Q: A leucine sits beside an asparagine and a phenylalanine in a loop of the target, a bacterial HigB family toxin from a type II toxin-antitoxin system. A helical minibinder of 66 residues is modelled against that loop and the neighbouring strands.

The target sequence is: MQLVGLKVLHEFMKQHLDIQGPLETWIQEVREASWKTTLEIKARYASASFLSDNRVIFNVKGNKYRLLVKVGFNLQTVLIQRIGTHAEYDKWDL

The starting binder is: QNAALEEYRREILELRDKLIIEIGKMPDEEAKKIFKEFVDLSPEVLTKEDHKEFFNRLVAERKKNQ

Predicted structure:
């Protein structure tokens, strides 16, 4: 699938060096994936949360980081909306 | 902040430009589905004018393929 908004992730990596490995693995997997449904995402990422409007929250590096995306299944596109620590996530208005 | 948002908008507009060519060749039912999904994908980044422009360009592209 295509990723949009990678600059958001790269800026976060500069400030949180311990996410770099896990997040780069996630990026590579998304680029190689062809998910057609939320069930396929859940099969790979069992701890992901699914919200309205095709939004998905991934856990990165255990429960330490939260990654919010929006998925266009027909477009085969994953749009990066937000990334943060668990503490920042608790403050998000979703 | 503004530079990051501007680059994000640019990436989405590039996706739009690729889509116009690809979905310009598709059956109407498939084209409508993809158009709607693109509109729903980034309501916070693109304006209603951006979506109207996309629709108008898509109609023009589809007319070329008829």
């Amino acid at each position: 699938m295509q990723l949009v908004g990678l600059k958001v992730l790269h800026e976060f990596m500069k400030q949180h060096l311990d996410i770099q490995g896990p997040l780069e693995t996630w990026i590579q997997e998304v680029r190689e994936a062809s998910w057609k449904t939320t069930l396929e995402i859940k099969a790979r990422y069992a701890s992901a949360s699914f919200l309205s409007d095709n939004r998905v929250i991934f856990n990165v590096k255990g429960n330490k980081y939260r990654l919010l995306v929006k998925v266009g299944f027909n477009l085969q596109t994953v749009l990066i909306q937000r990334i943060g620590t668990h503490a920042e996530y608790d403050k998000w208005d979703l | 902040q503004n530079a990051a948002l501007e680059e994000y908008r640019r990436e989405i507009l590039e996706l739009r430009d690729k889509l116009i060519i690809e979905i310009g060749k598709m059956p109407d039912e498939e084209a409508k589905k993809i158009f709607k999904e693109f509109v729903d994908l980034s309501p916070e980044v693109l304006t209603k004018e951006d979506h109207k422009e996309f629709f108008n360009r898509l109609v023009a592209e589809r007319k070329k393929n008829q």

What is the evidence when a change is said to affect binding?

A: Every structure and every effect on binding here is a computed prediction, not a measurement. Each mutant is compared with the parent sequence, meaning the best design up to that point.

Q: What happens on changing the binder's leucine 15 to histidine and glutamate 37 to isoleucine?

A: The pair is predicted to diminish binding greatly. In the parent sequence, Glu37 hydrogen-bonds to the target's loop backbone at Phe73, Asn74 and Leu75, and to the Asn74 side chain, while Leu15 only grazes target Gln2 and Thr77. Isoleucine's side chain cannot form those bonds, a plausible cause, although the mutant cannot be placed reliably on the target.

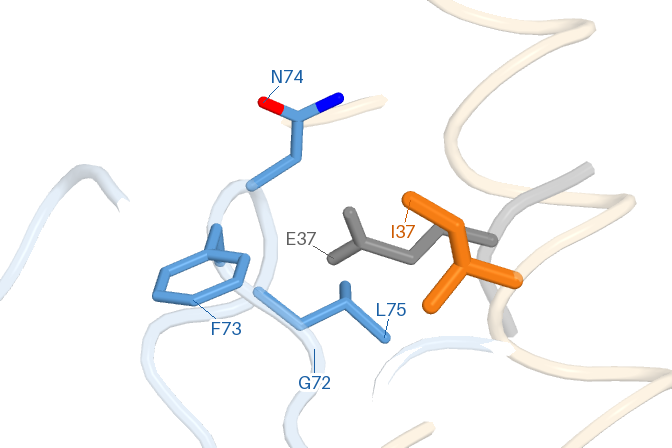
Glutamate 37 to isoleucine, with the old side chain in gray, the new one in orange, and target Gly72, Phe73, Asn74 and Leu75 in blue. The close-ups each come from a single predicted structure, whose polar contacts are dashed; some don't hold up in repeat predictions, and the text doesn't count them.

Q: What about isoleucine 12 to leucine, with glutamate 37 to phenylalanine?

A: This is predicted to diminish binding, and the mutant's position is uncertain. Binder Ile12 has only a light touch on target Val4 and Leu79, and leucine is a conservative substitute. Suspicion falls more on Phe37, whose ring cannot replace the glutamate's hydrogen bonds.

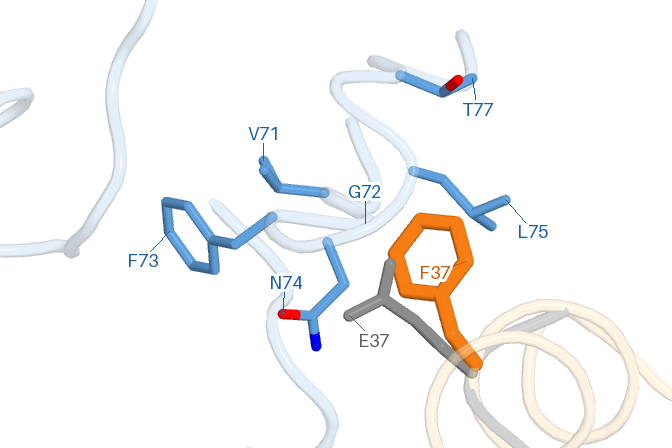
Glutamate 37 to phenylalanine, overlaid on the parent's pose, near target Val71 to Leu75 and Thr77.

Q: And tyrosine 8 to phenylalanine, with glutamate 37 to proline?

A: Binding is predicted to diminish sharply, with no dependable model of the complex. Phenylalanine lacks the hydroxyl through which binder Tyr8 bonds to the backbone of target Ile80. Proline removes the carboxylate facing the loop and may also distort the binder's second helix.

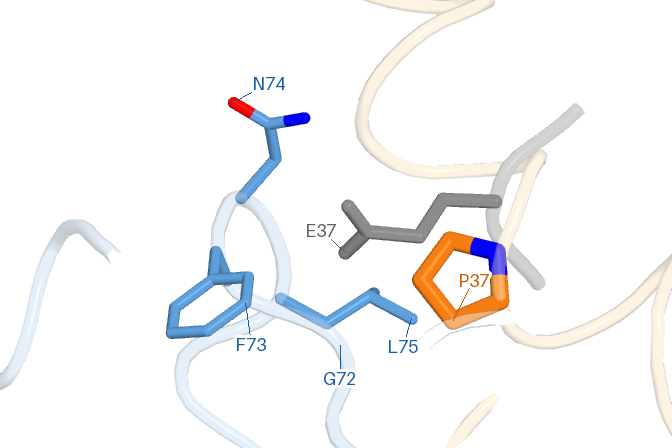
Glutamate 37 to proline, overlaid on the parent's pose, beside target Gly72 to Leu75.

Q: How does the binder fare with glutamate 11 to tyrosine and lysine 33 to leucine?

A: Predicted binding is about level, so the parent sequence stays. Binder Glu11 bonds to the backbone of target Gly5; Tyr11 instead bonds to target Thr77 and reaches Leu79, still touching Val4. Leu33 largely lets go of target Asn74. Elsewhere, binder Leu15 and Ile34 gain loop contacts, but Tyr8 loses its hold on target Gly5 and Ile80. The gains and losses may cancel.

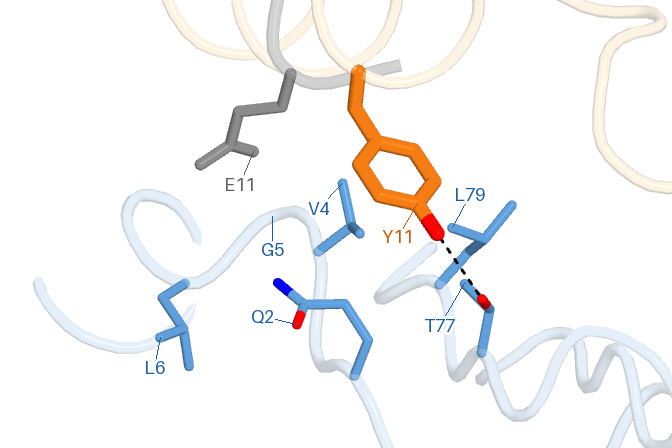
Glutamate 11 to tyrosine, with target Gln2, Val4, Gly5, Leu6, Thr77 and Leu79.

Q: What comes of isoleucine 34 to tryptophan and glutamate 37 to leucine?

A: Together they are predicted to diminish binding. Binder Ile34 rests on target Leu75, where tryptophan may be too bulky, and Leu37 has no polar group to offer the loop. Both explanations are tentative, since no clear docking arrangement emerges.

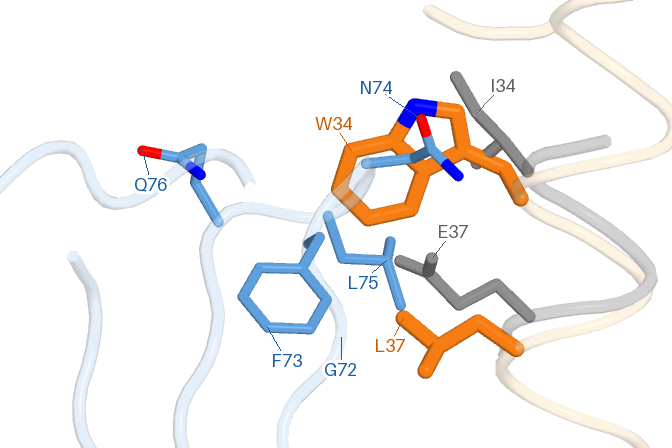
Isoleucine 34 to tryptophan and glutamate 37 to leucine, overlaid on the parent's pose, near target Gly72 to Gln76.

Q: Suppose the changes are glutamate 11 to threonine and leucine 41 to aspartate?

A: That mutant is predicted to diminish binding, and its placement is unresolved. Binder Leu41 lies against target Lys70, Val71, Gly72 and Leu79, so aspartate would bring a charge onto a largely nonpolar patch. Threonine may also be too short to reach the backbone of target Gly5.

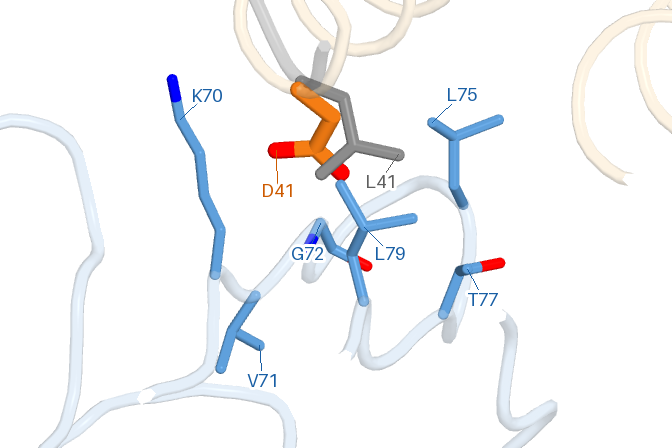
Leucine 41 to aspartate, overlaid on the parent's pose, among target Lys70, Val71, Gly72, Leu75, Thr77 and Leu79.

Q: What of lysine 48 to threonine and arginine 57 to lysine?

A: They leave predicted binding essentially unchanged and are not kept. Both positions lie in the binder's third helix, and neither makes lasting contact with the target before or after.

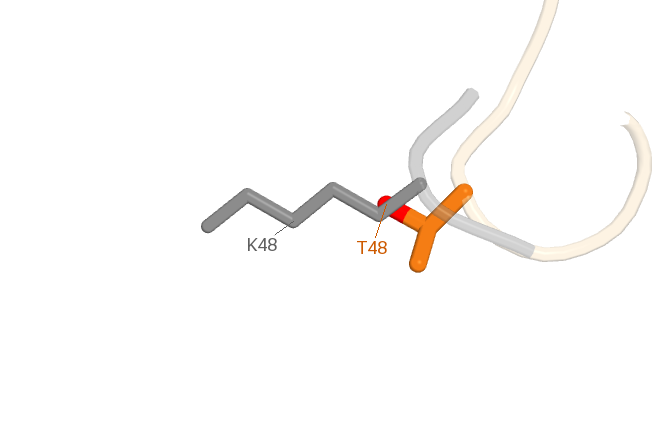
Lysine 48 to threonine, with no target residue near enough to show.

Q: And isoleucine 12 to leucine, with isoleucine 34 to methionine?

A: This combination is predicted to boost binding, and it becomes the parent sequence. Leu12 settles against target Val4 and Leu79, which isoleucine only brushes. Met34 touches target Asn74 as well as Leu75, and binder Leu41 picks up target Thr77. Side chains without a branch next to the backbone may fit these surfaces better, but neither change can be credited separately.

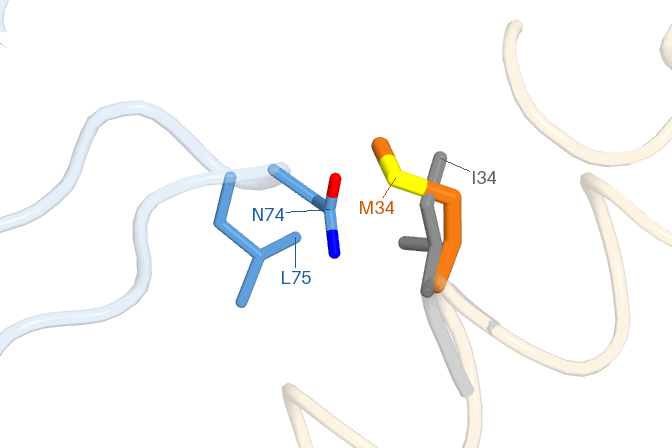
Isoleucine 34 to methionine, beside target Asn74 and Leu75.

Q: From that parent, what do tyrosine 8 to phenylalanine and leucine 41 to glutamate do?

A: They are predicted to diminish binding severely, leaving no trustworthy pose. Phe8 cannot keep the bond to target Ile80, and Glu41 puts a charge where leucine covers target Lys70, Thr77 and Leu79. The lysine might seem to invite an acid, but the patch probably favors hydrocarbon.

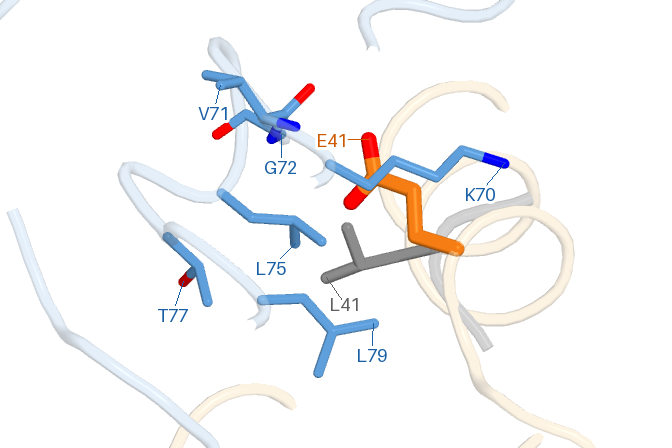
Leucine 41 to glutamate, with target Lys70, Val71, Gly72, Leu75, Thr77 and Leu79.

Q: How about leucine 15 to glutamine and methionine 34 to serine?

A: Binding is predicted to diminish. Gln15 reaches target Val4, and Ser34 bonds to target Asn74 while still touching Leu75, but binder Glu37 loses its bond to the Asn74 side chain. The new polar contact may not repay that loss and the smaller nonpolar surface.

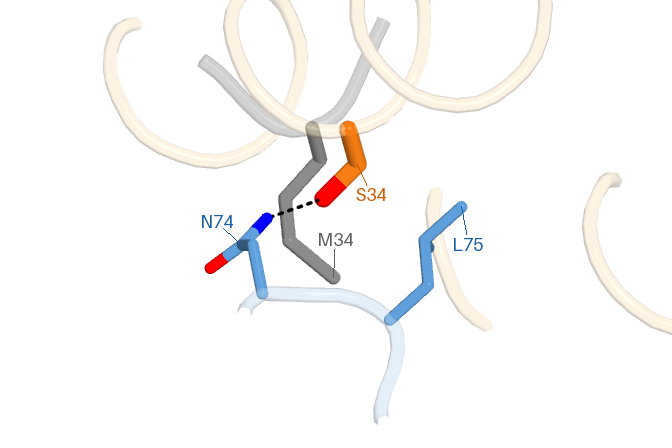
Methionine 34 to serine, next to target Asn74 and Leu75.

Q: What follows from glutamate 11 to aspartate and glutamate 37 to alanine?

A: Shortening both is predicted to diminish binding. Asp11 keeps the charge but no longer bonds to the backbone of target Gly5. Ala37 retains contact with target Leu75 and gives up the hydrogen bonds to the loop. Reach may therefore matter alongside chemistry.

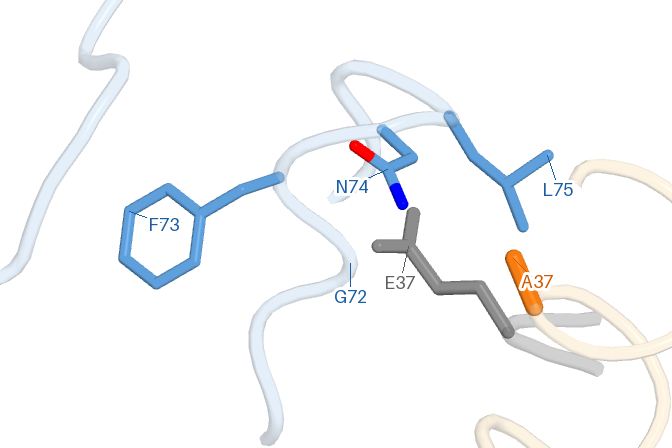
Glutamate 37 to alanine, facing target Gly72 to Leu75.

Q: And glutamine 1 to serine, with tyrosine 8 to methionine?

A: These are predicted to boost binding greatly, and both pass into the parent sequence. Ser1 hydrogen-bonds to the target's Glu11, whereas Gln1 has no regular partner. Met8 keeps tyrosine's contacts with target Gly5 and Leu79 without the bond to Ile80, so that bond appears dispensable. Binder Ala4 also meets target Lys7, and binder Lys33 meets target Asn74. Flexible methionine may let the first helix seat better, though serine could contribute as much.

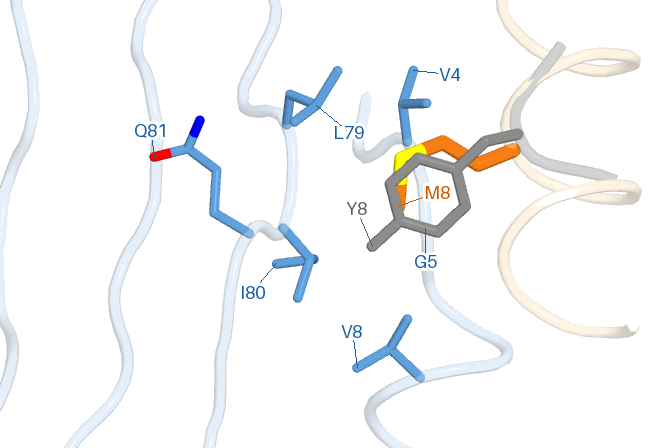
Tyrosine 8 to methionine, among target Val4, Gly5, Val8, Leu79, Ile80 and Gln81.

Q: What about lysine 33 to isoleucine and proline 43 to alanine?

A: The pair is predicted to boost binding and is carried forward. The contacts do not explain it: Ile33 only skims target Asn74, Ala43 loses proline's faint touch on target Lys70, and binder Glu37 drops its bond to target Phe73. Replacing proline might steady the end of the second helix, but that is conjecture.

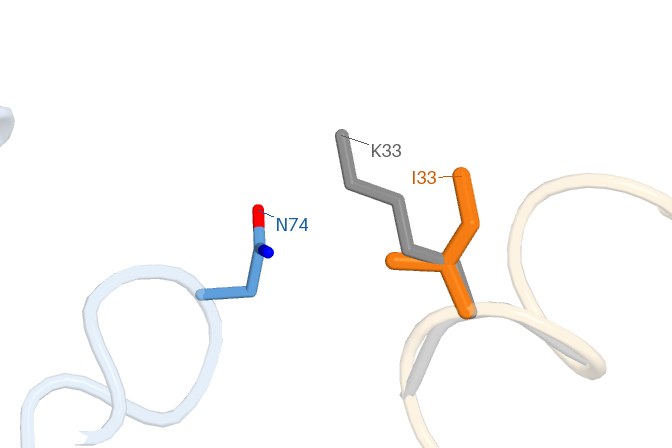
Lysine 33 to isoleucine, near target Asn74.

Q: How do leucine 12 to tyrosine and leucine 41 to glutamine compare with that parent?

A: They are predicted to diminish binding by a wide margin. Tyr12 still lies on target Val4 and Leu79, but Gln41 makes only glancing contact with the patch leucine covers. Binder Ala4 parts from target Val8, and binder Met8 from target Leu79. Polar glutamine probably fits poorly, and the larger tyrosine may displace the first helix.

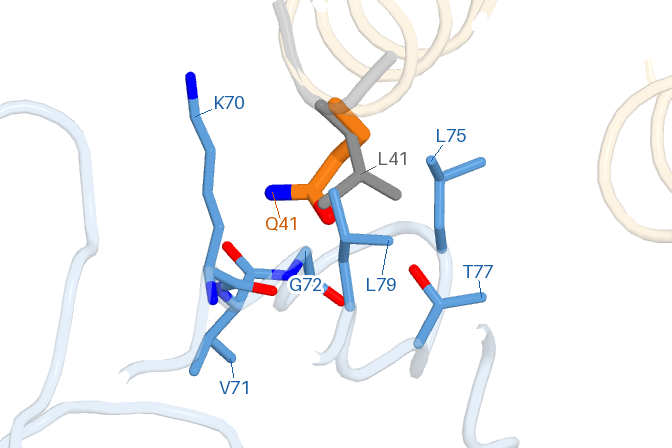
Leucine 41 to glutamine, with target Lys70, Val71, Gly72, Leu75, Thr77 and Leu79.

Q: And lysine 32 to isoleucine, with glutamate 44 to aspartate?

A: No appreciable shift in binding is predicted, and the parent sequence stands. Binder position 32 has no persistent target contact with either side chain, and both acids at position 44 hydrogen-bond to target Gln81.

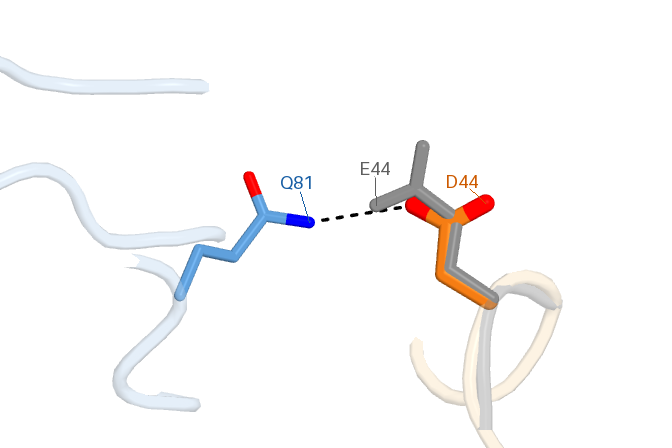
Glutamate 44 to aspartate, beside target Gln81.

Q: What happens with leucine 12 to tyrosine and leucine 41 to glutamate?

A: This is predicted to diminish binding. Glu41 bonds to target Thr77 and touches Leu79, but the backbone hydrogen bond from binder Asp40 to target Lys70 disappears. Tyr12 keeps its neighbours, while binder Ala4 and Met8 again lose target Val8 and Leu79, respectively. New contacts, from binder Ala3 to target Lys7 and binder Met8 to target Val4, suggest that the first helix shifts.

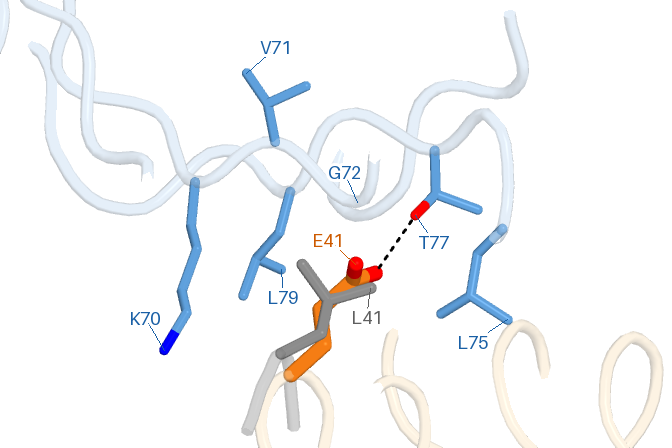
Leucine 41 to glutamate, near target Lys70, Val71, Gly72, Leu75, Thr77 and Leu79.

Q: Which design comes out best overall?

A: The one carrying Ser1, Met8, Leu12, Ile33, Met34 and Ala43. It is predicted to bind far better than the starting binder, and its interface is modelled with confidence.

Its sequence is: SNAALEEMRRELLELRDKLIIEIGKMPDEEAKIMFKEFVDLSAEVLTKEDHKEFFNRLVAERKKNQ

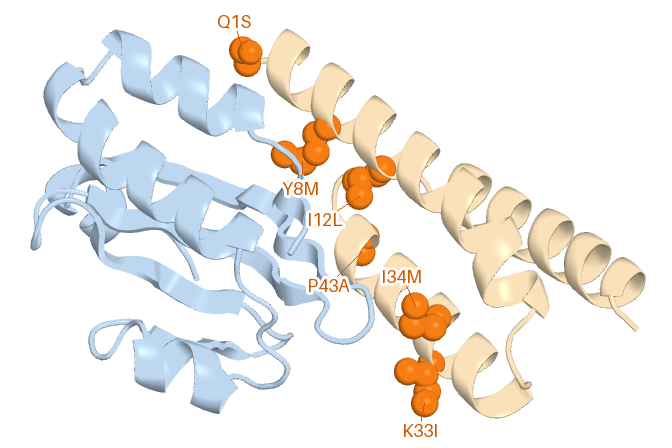
The whole final complex, with the target in pale blue, the binder in pale orange and the side chains that differ from the start as orange spheres.

Q: So what does this target want from a binder?

A: The predictions favor glutamate at binder position 37, bonding to the target's loop at Asn74 and Leu75, and leucine at 41, covering target Lys70, Thr77 and Leu79. Every mutant replacing either fares worse, though always alongside another change.

They also favor nonaromatic hydrophobic side chains, binder Met8 and Leu12, over target Val4, Gly5 and Leu79, with binder Leu19, Met34 and Phe38 around the loop. Polar groups complete the interface: binder Ser1 reaches target Glu11, the binder's own Glu11 reaches the backbone of target Gly5, and an acid at binder position 44 meets target Gln81.

With the same caution about paired changes, the predictions argue against nonpolar residues or proline at binder position 37, charged or polar ones at 41, tyrosine at 12, and serine or tryptophan at 34.